Scientist: The target is the addiction module toxin RelE from Methanosphaera, and the binder is a nanobody. It covers a surface built from strands, loops and a helical stretch near the target's C-terminus. Numbering runs sequentially along each chain, not by an antibody scheme.
Target sequence: MTYEVTMEKDLDKKLEEIQSVNFKEYTLFTKKVEQIQNYAPIMKNHRIHFNTFEKPLQDFKWVEVNDKILVFKLDTIKQEIHLCEYLPQEEVFE
Starting nanobody: DVQLVESGGGLVQPGGSLRLSCAASESYFSHRSSAWYRQGPGEQRELVAVILPNGFALYADSVKGRFTISRDNAKNMVYLLMSNLRPEDTAVYYCNRYRSDPWGQGTQVTVSS

Structure prediction before any mutation:
């Protein structure tokens, strides 16, 4: 069962710009989203975990892609993935 | 060495509002994620909200819809607007860059009748 993907409007706008300027980065981003969609339904059964923000924000997750991070929220009940932001890791954690 | 000064706390009744401010020396908050934490009596410090450099905010479910984190880079300030306050929001509130070690004194928020 494939999770439905939604995203913040500002992120959608950012991705349109990336698509026009750096198609390779855009392609790797979309492949990462597909990987998240494939892992979400099976991750508990295989002890697969995404990086999370610490409690009590653990519903927000992140993964590395293109030397940046993709921040997203995963809803296992509604089977939804909401993409929140895509930015350099140092802007979040440094 | 950076100095962090939290302010704006106080005693309020349930349902009330407060605006917390966080001042830092120099350009401490520019181009970084900032956060508010809180620590209740006998509890560990817990994360309340994070604001990313682009302005996207993450909130704990317990405060979502009631609290708003914001920042003013020109003034090197971070804020937490708290509304519809509840007794369980009683804590000392601290600001910092996300996951950074130096801590200020915090500002006490007490929500009680």
């Amino acid at each position: 069962m494939t999770y439905e993907v939604t995203m913040e409007k500002d992120l959608d706008k950012k991705l349109e710009e990336i698509q026009s300027v750096n198609f390779k980065e855009y392609t790797l981003f979309t492949k990462k989203v597909e990987q998240i969609q494939n892992y979400a339904p099976i991750m508990k059964n295989h002890r697969i975990h995404f990086n999370t923000f610490e409690k009590p924000l653990q519903d927000f997750k992140w993964v590395e892609v293109n030397d940046k991070i993709l921040v997203f929220k995963l809803d296992t009940i509604k089977q939804e993935i909401h993409l929140c932001e895509y930015l350099p890791q140092e802007e979040v954690f440094e | 060495d950076v100095q962090l000064v939290e302010s704006g706390g106080g005693l309020v009744q349930p349902g009330g509002s407060l605006r917390l401010s966080c001042a830092a020396s120099e350009s401490y908050f520019s181009h970084r994620s900032s956060a508010w934490y809180r620590q209740g009596p006998g509890e560990q410090r817990e994360l309340v909200a994070v604001i990313l450099p682009n302005g996207f905010a993450l909130y704990a479910d317990s405060v979502k819809g009631r609290f708003t984190i914001s920042r003013d880079n020109a003034k090197n300030m971070v804020y937490l607007l708290m509304s519809n306050l509840r007794p369980e929001d009683t804590a000392v509130y601290y600001c910092n860059r996300y996951r950074s070690d130096p801590w200020g004194q915090g500002t006490q928020v007490t929500v009680s009748s």
What does that surface offer a binder?

Colleague: Greasy patches ringed by acid. The target's Phe53, Leu57, Phe60, Leu87, Val92 and Phe93 are nonpolar, while its Glu8, Glu54, Glu85, Glu91 and Glu94 carry negative charge. In the starting model, the binder's Tyr98 and Arg99 (CDR3) meet Glu54 and Phe93, its CDR2 lies over the nonpolar residues, and its CDR1 runs beside Glu91 to Glu94. Every gain, loss or tie we discuss is a computed estimate, as are the structures; nothing here is measured.

Scientist: Quick sanity check on p.Arg32Asp in CDR1 with p.Leu58Arg in CDR2: gain, loss, or wash?

Colleague: Loss, by prediction, so the parent stays. In the parent, Arg32's side chain hydrogen-bonds to the backbone of the target's Glu94, and Leu58 touches Phe53 and Phe60. The mutant has no reliable modelled placement, so its contacts can't be read. Possibly the charges are at fault: an acid near glutamates, and an arginine among phenylalanines.

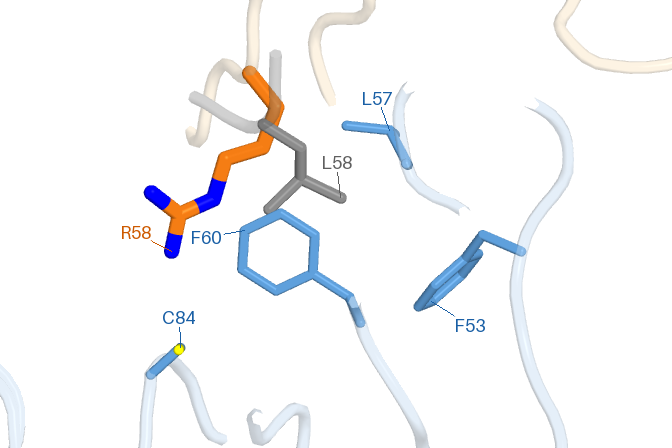
Close-up of p.Leu58Arg near the target's Phe53, Leu57, Phe60 and Cys84, with the old side chain gray, the new one orange and the target's residues blue. Throughout, dashed lines are the polar contacts of just the one model drawn; a bond that most other predictions lack is treated as absent in the text.

Scientist: How should the p.Ser33Ala mutant, in CDR1, be ranked against the parent in binding the target?

Colleague: Above the parent, by prediction, and it becomes the new parent. Ser33's side chain hydrogen-bonds to the backbone of Glu91 and Val92, and that is lost. Ala33 keeps the backbone-to-backbone hydrogen bond with Glu91 and the contact with Val92, while the binder's Arg32 now also touches Glu91. Perhaps a small nonpolar side chain simply suits the spot beside Val92 better than a hydroxyl.

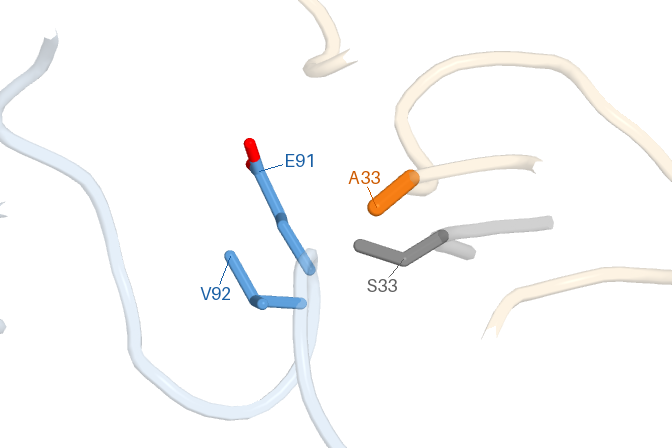
Close-up of p.Ser33Ala beside the target's Glu91 and Val92.

Scientist: True or false: relative to the parent, p.Leu58Phe in CDR2 plus p.Tyr98Arg in CDR3 would favor binding.

Colleague: False; it is predicted to disfavor binding, and strongly. The parent is kept. Leu58 sits against Phe53, Leu57 and Phe60; Tyr98 touches Phe53, Glu54, Val92 and Phe93 and hydrogen-bonds to Glu54. The mutant's pose is too uncertain to compare. Arg98 could still attract Glu54, but it gives up an aromatic ring in a largely nonpolar setting, which may matter. The pair can't be split.

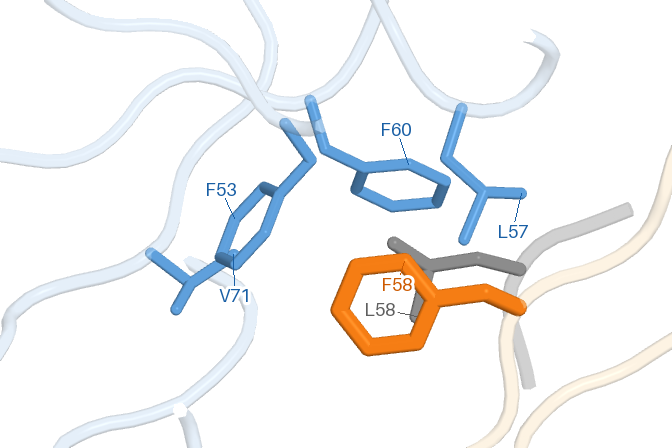
Close-up of p.Leu58Phe near the target's Phe53, Leu57, Phe60 and Val71.

Scientist: Is the mutant with p.Arg32Met in CDR1 and p.Tyr98Phe in CDR3 a gain or a loss for binding, in your view?

Colleague: Seemingly a loss, as modelled; the parent holds. Phe98 keeps all four of Tyr98's contacts but not the hydrogen bond to Glu54. Met32 touches Glu90, Glu91 and Glu94 but can't replace Arg32's side-chain hydrogen bonds to the backbone of Glu90 and Glu94. Elsewhere, the binder's Arg97 gains a salt bridge with Glu94, and Asn54's backbone a hydrogen bond to Glu85. The lost polar bonds probably outweigh these, though which mutation costs more is unclear.

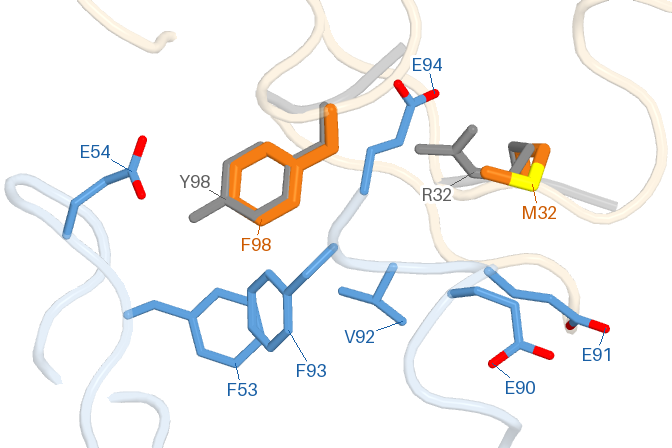
Close-up of p.Tyr98Phe and p.Arg32Met near the target's Phe53, Glu54, Glu90, Glu91, Val92, Phe93 and Glu94.

Scientist: Tell me whether the p.Ala33Lys mutant loses or gains affinity relative to the parent.

Colleague: It loses affinity, by a large predicted margin, and is dropped. Ala33 holds the backbone pairing with Glu91 and rests on Val92; with Lys33, no dependable pose emerges. The neighbouring glutamates might seem to invite a positive charge, so size is the likelier problem: lysine is far bulkier than alanine.

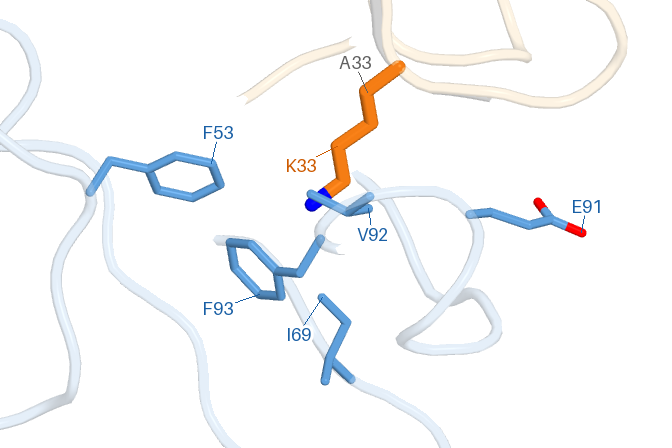
Close-up of p.Ala33Lys, the mutant laid onto the earlier design's pose, near the target's Phe53, Ile69, Glu91, Val92 and Phe93.

Scientist: How would binding shift if the binder took on p.Leu52Met and p.Leu58Tyr, both in CDR2?

Colleague: It would likely weaken, and the predicted drop is large. The parent is unchanged. Leu52 touches Glu85, and Leu58 covers Phe53, Leu57 and Phe60. The mutant's contacts can't be trusted, so the cause stays open; tyrosine's extra bulk and hydroxyl may sit badly in that nonpolar pocket.

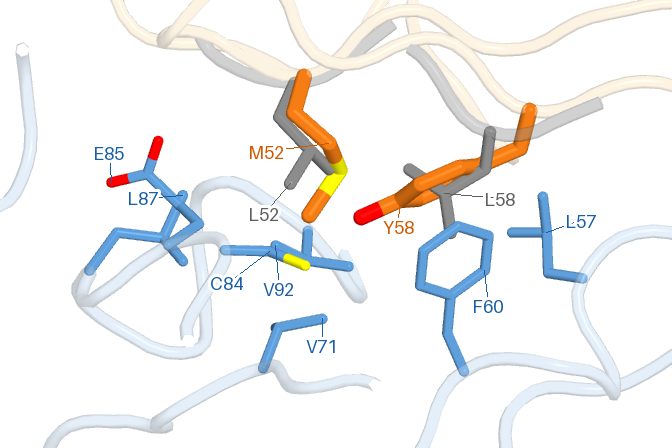
Close-up of p.Leu58Tyr and p.Leu52Met near the target's Leu57, Phe60, Val71, Cys84, Glu85, Leu87 and Val92.

Scientist: Quick check on p.Val50Arg in CDR2 with p.Tyr98Leu in CDR3: gain, loss, or wash?

Colleague: Loss, and a heavy one in the prediction, so neither mutation is kept. Val50 touches Leu57, where a charged arginine looks out of place. Leu98 stays nonpolar but has neither Tyr98's ring nor its means of hydrogen-bonding Glu54. The model gives no firm pose, and the pair doesn't show which change hurts more.

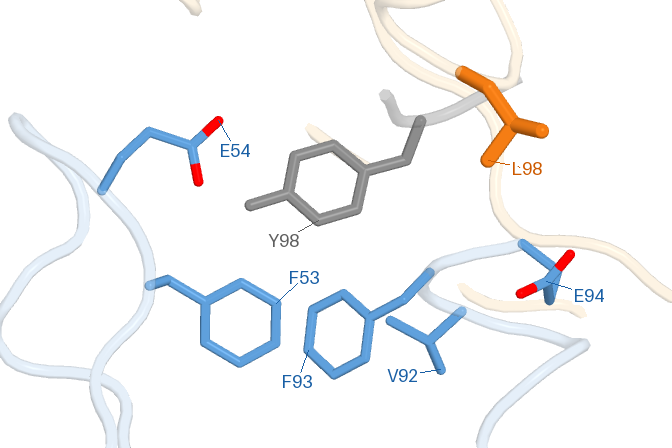
Close-up of p.Tyr98Leu, the mutant laid onto the earlier design's pose, near the target's Phe53, Glu54, Val92, Phe93 and Glu94.

Scientist: How should the mutant with p.Phe56Tyr and p.Leu58Met, both in CDR2, be ranked against the parent?

Colleague: Above it, by prediction, and both mutations carry forward. Tyr56 touches the same target residues as Phe56: Glu8, Phe60 and Cys84. Met58 likewise keeps Phe53, Leu57 and Phe60. The binder's Leu47 gains a contact with Pro56, while Arg32 loses its hydrogen bond and contact with Glu94. These contacts don't clearly explain the gain, and the two mutations share the credit.

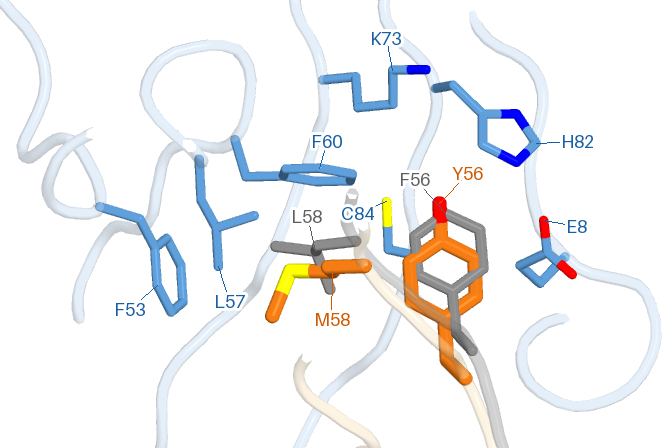
Close-up of p.Phe56Tyr and p.Leu58Met near the target's Glu8, Phe53, Leu57, Phe60, Lys73, His82 and Cys84.

Scientist: True or false: relative to the parent, p.Leu52Phe in CDR2 plus p.Ser100Lys in CDR3 would favor binding.

Colleague: True, as predicted, and this mutant becomes the parent. Leu52 touches Glu85 and Val92; Phe52 reaches Val71 and Leu87 as well. Residue 100 stays at the fringe near Glu94 either way. Some neighbouring contacts go: Val50 with Leu57, Pro53 with Leu87, and Asn54's packing against Glu85. The larger nonpolar ring plausibly helps by covering more greasy surface, but Lys100 isn't ruled out as a contributor.

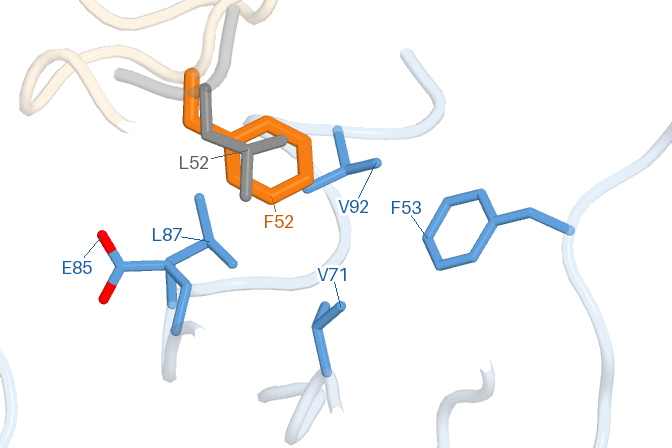
Close-up of p.Leu52Phe near the target's Phe53, Val71, Glu85, Leu87 and Val92.

Scientist: And the p.Pro53Val mutant, in CDR2: a gain or a loss for binding, in your view?

Colleague: Seemingly a loss, by prediction; Pro53 stays. Val53 keeps the contact with Glu91, and the binder's Asn54 even gains one with Glu85. Nothing in the contacts explains the drop.

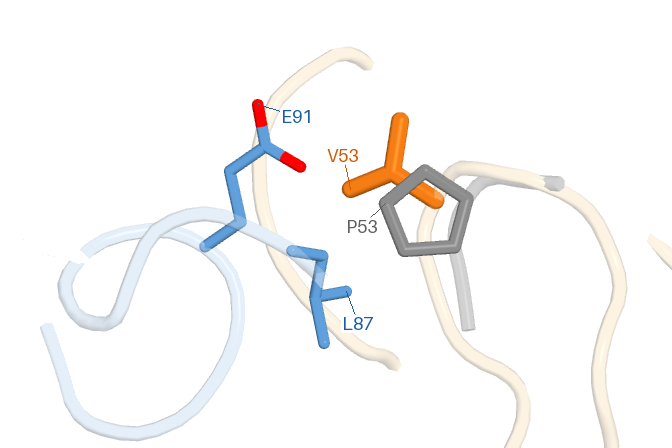
Close-up of p.Pro53Val near the target's Leu87 and Glu91.

Scientist: Does the mutant with p.Tyr56Leu and p.Met58Val, both in CDR2, lose or gain affinity relative to the parent?

Colleague: It loses affinity, with a large predicted deficit, so the parent stands. Tyr56 covers Glu8, Phe60 and Cys84; Met58 covers Phe53, Leu57 and Phe60. No clear pose replaces them. Both new side chains are smaller, so they may fill the site less well, but the two effects can't be separated.

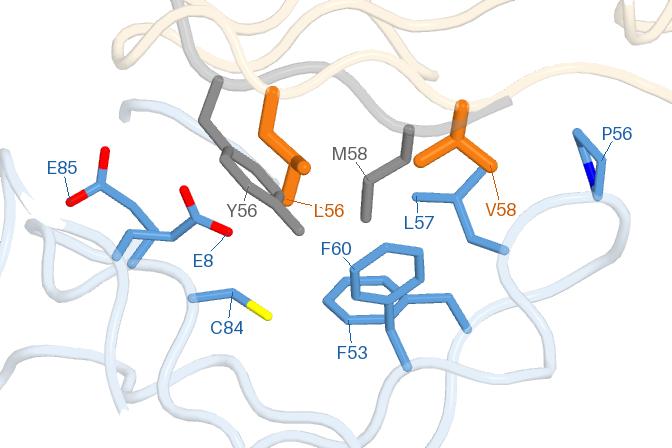
Close-up of p.Met58Val and p.Tyr56Leu near the target's Glu8, Phe53, Pro56, Leu57, Phe60, Cys84 and Glu85.

Scientist: How would binding shift if the binder took on p.Arg32Phe in CDR1 and p.Phe52Tyr in CDR2?

Colleague: It would probably weaken, and by a lot; neither is adopted. Arg32 is only loosely near the glutamates in this parent, and Phe32 settles on Glu94. Tyr52 keeps Leu87 and Val92 and adds Glu91, but loses Val71 and Glu85. Ala33's backbone bond to Glu91 also disappears, as do Tyr56's contacts with Glu8 and Phe60. Tyrosine's hydroxyl may fit poorly where Phe52 lies on nonpolar residues, though Phe32 could equally be to blame.

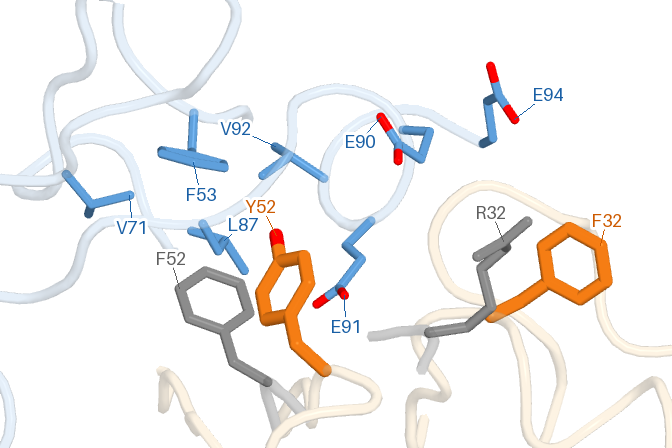
Close-up of p.Phe52Tyr and p.Arg32Phe near the target's Phe53, Val71, Leu87, Glu90, Glu91, Val92 and Glu94.

Scientist: Quick check on p.Asn54Ser in CDR2: gain, loss, or wash?

Colleague: Wash, by prediction, and the parent keeps Asn54. Ser54 still hydrogen-bonds to Glu85, which probably explains the tie: one small polar side chain stands in for another. The binder's Tyr98 loses its contact with Phe93, without a visible penalty.

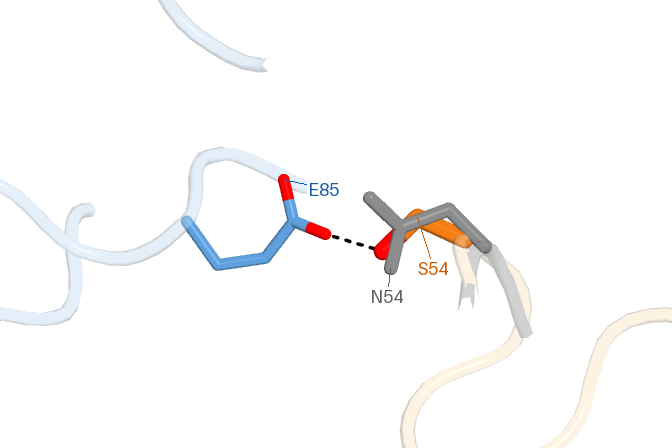
Close-up of p.Asn54Ser beside the target's Glu85.

Scientist: How should the mutant with p.Phe52Pro and p.Tyr59Phe, both in CDR2, be ranked against the parent?

Colleague: Below it, as predicted, so Phe52 and Tyr59 remain. Pro52 retains only Leu87 of Phe52's four contacts, and residue 59 is peripheral before and after. Tyr98 and Lys100 gain side-chain hydrogen bonds to the backbone of Glu54 and Phe93, respectively, and Lys100 now touches Glu94. Against that, Asn54 loses its bond to Glu85, Leu47 its contact with Pro56, and Met58 its contact with Leu57. The smaller side chain at 52 is a plausible cause, not an isolated one.

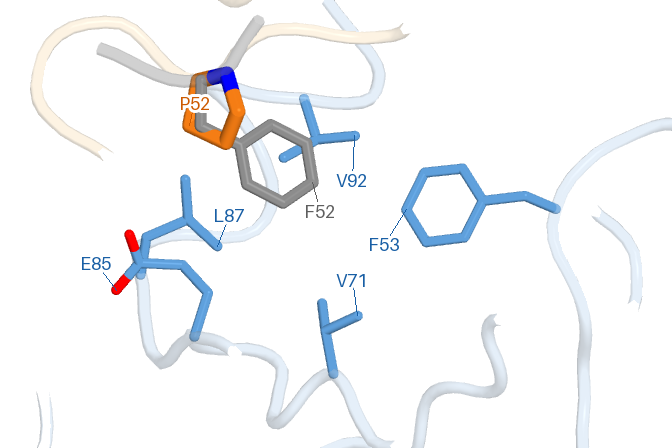
Close-up of p.Phe52Pro near the target's Phe53, Val71, Glu85, Leu87 and Val92.

Scientist: True or false: relative to the parent, p.Tyr98Asn in CDR3, on its own, would favor binding.

Colleague: False; it is predicted to disfavor binding, by a wide margin. The parent is retained. Tyr98 touches Phe53, Glu54, Val92 and Phe93 and hydrogen-bonds to Glu54. Asn98 yields no settled pose. Asparagine is polar but small and has no ring, so it probably can't cover the nonpolar residues.

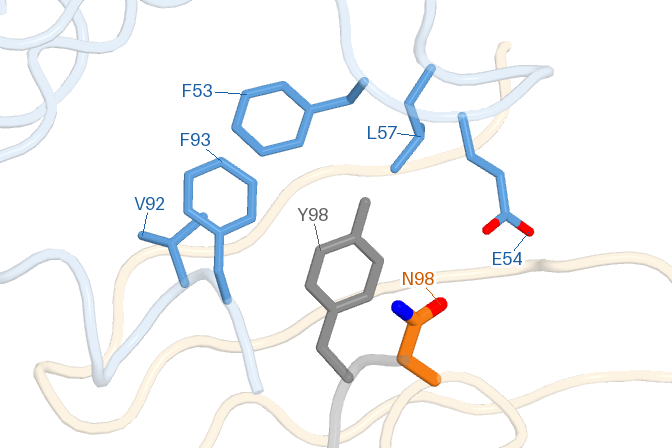
Close-up of p.Tyr98Asn near the target's Phe53, Glu54, Leu57, Val92 and Phe93.

Scientist: Is the mutant with p.Arg32Trp and p.Ala33Leu, both in CDR1, a gain or a loss for binding?

Colleague: Seemingly a loss, and a large one in the prediction; the parent survives. Trp32 lands on Glu91 and Leu33 on Val92, but residue 33's backbone bond to Glu91 is gone. Phe52 and Tyr98 both lose Val92, and Pro53 loses Glu91, while Val50 gains Leu57. Added bulk in CDR1 may disturb the neighbours; which residue does so isn't resolved.

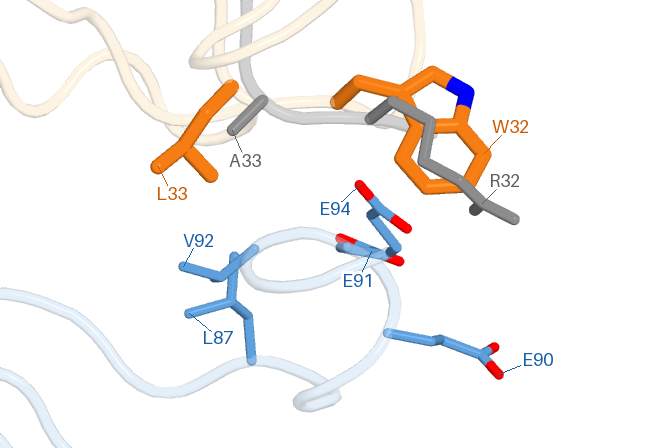
Close-up of p.Ala33Leu and p.Arg32Trp near the target's Leu87, Glu90, Glu91, Val92 and Glu94.

Scientist: Does the mutant with p.Arg32Ile in CDR1 and p.Tyr98Asn in CDR3 lose or gain affinity relative to the parent?

Colleague: It loses affinity, again by a large predicted margin, and is set aside. Ile32 rests on Glu94, but Asn98 is left only loosely near Glu54, without the hydrogen bond. Phe52 also loses Val71 and Glu85, and Leu47 trades Pro56 for Glu54. The missing ring at 98 fits the result, since Asn98 alone does as badly; Ile32's share is unknown.

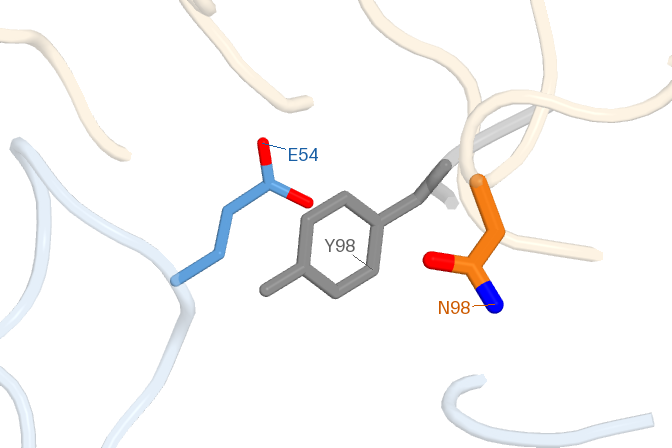
Close-up of p.Tyr98Asn, the old binder laid onto the new pose, near the target's Glu54.

Scientist: How would binding shift with p.Tyr59Leu in CDR2 and p.Tyr98Asn in CDR3?

Colleague: It would likely weaken, with a large predicted loss, so the parent remains. Asn98 only skirts Phe93, and Arg99 loses its contact there too. Residue 59 stays peripheral. Lys100's side chain gains a hydrogen bond to the backbone of Phe93, Val50 gains Leu57, and Leu47 swaps Pro56 for Glu54. None of that seems to make up for the lost tyrosine, though Leu59 may add to the damage.

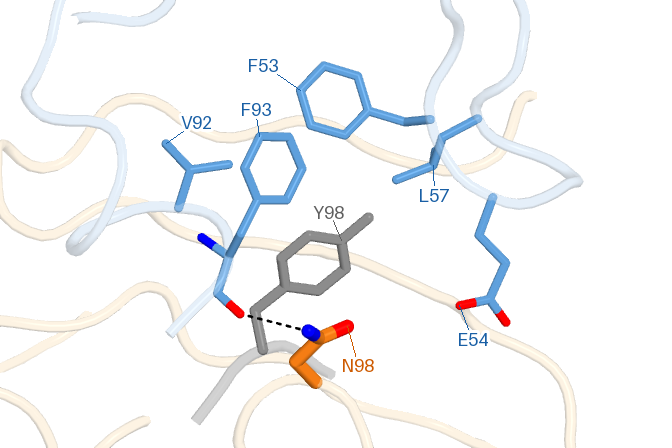
Close-up of p.Tyr98Asn near the target's Phe53, Glu54, Leu57, Val92 and Phe93.

Scientist: Quick check on p.Phe52Glu with p.Met58Ile, both in CDR2: gain, loss, or wash?

Colleague: Loss, and a large one by prediction, so the parent is unchanged. Phe52 covers Val71, Glu85, Leu87 and Val92, and Met58 covers Phe53, Leu57 and Phe60. The mutant has no believable pose. Glu52 would bring negative charge to nonpolar residues and to the target's own Glu85, a likely handicap, but Ile58's part is unknown.

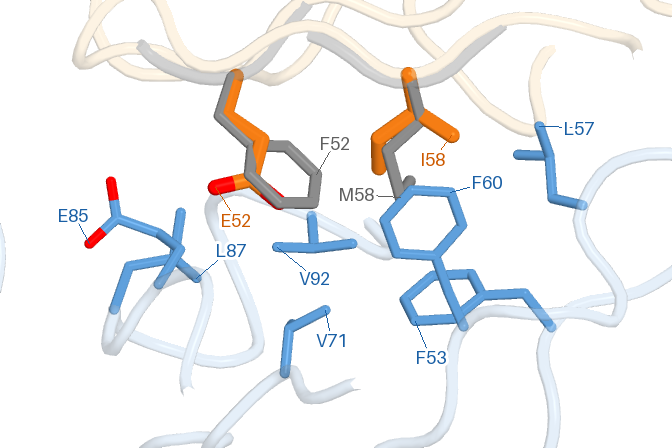
Close-up of p.Phe52Glu and p.Met58Ile, the mutant laid onto the earlier design's pose, near the target's Phe53, Leu57, Phe60, Val71, Glu85, Leu87 and Val92.

Scientist: Which design ends up best?

Colleague: The current parent, which combines p.Ser33Ala, p.Leu52Phe, p.Phe56Tyr, p.Leu58Met and p.Ser100Lys. It is predicted to bind far better than the start, with a confidently modelled interface.
Best design: DVQLVESGGGLVQPGGSLRLSCAASESYFSHRASAWYRQGPGEQRELVAVIFPNGYAMYADSVKGRFTISRDNAKNMVYLLMSNLRPEDTAVYYCNRYRKDPWGQGTQVTVSS

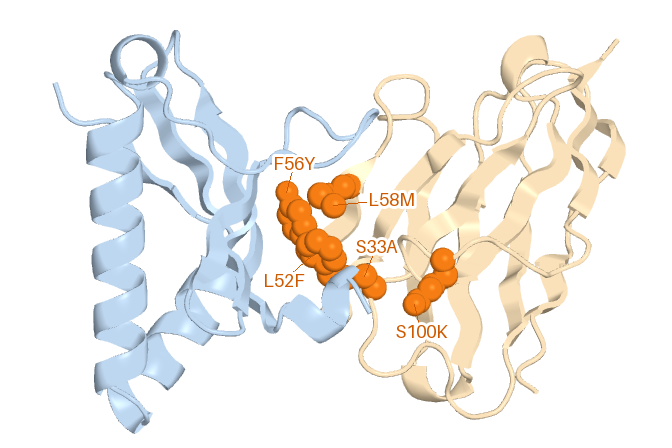
The whole final complex, with the target pale blue, the binder pale orange and the side chains that differ from the start shown as orange spheres.

Scientist: So what does this target want from a binder?

Colleague: The predictions favor tyrosine at 98 most clearly: its ring covers Phe53, Val92 and Phe93 while it hydrogen-bonds to Glu54. Asparagine fails there even alone, and phenylalanine, leucine and arginine all sit in losing pairs. Position 33 favors something small. Alanine beats serine, lysine alone is far worse, and leucine loses alongside Trp32.

In CDR2, position 52 seems to want a large nonpolar ring across Val71, Leu87 and Val92, though Phe52 shares its credit with Lys100, and the losing tyrosine, proline and glutamate each came with a partner. Position 58 appears to suit methionine or leucine against Phe53, Leu57 and Phe60; every other residue tried there lost, always in a pair. An aromatic at 56 looks sensible, proline at 53 is favored over valine, and 54 accepts asparagine or serine facing Glu85. Arg99, never varied, pairs its charge with Glu54.

What to avoid, as the predictions have it, is bulk at 33, losing the ring at 98 and, more tentatively, charge in the greasy CDR2 patch. Position 32 stays open, because each replacement there came with another mutation.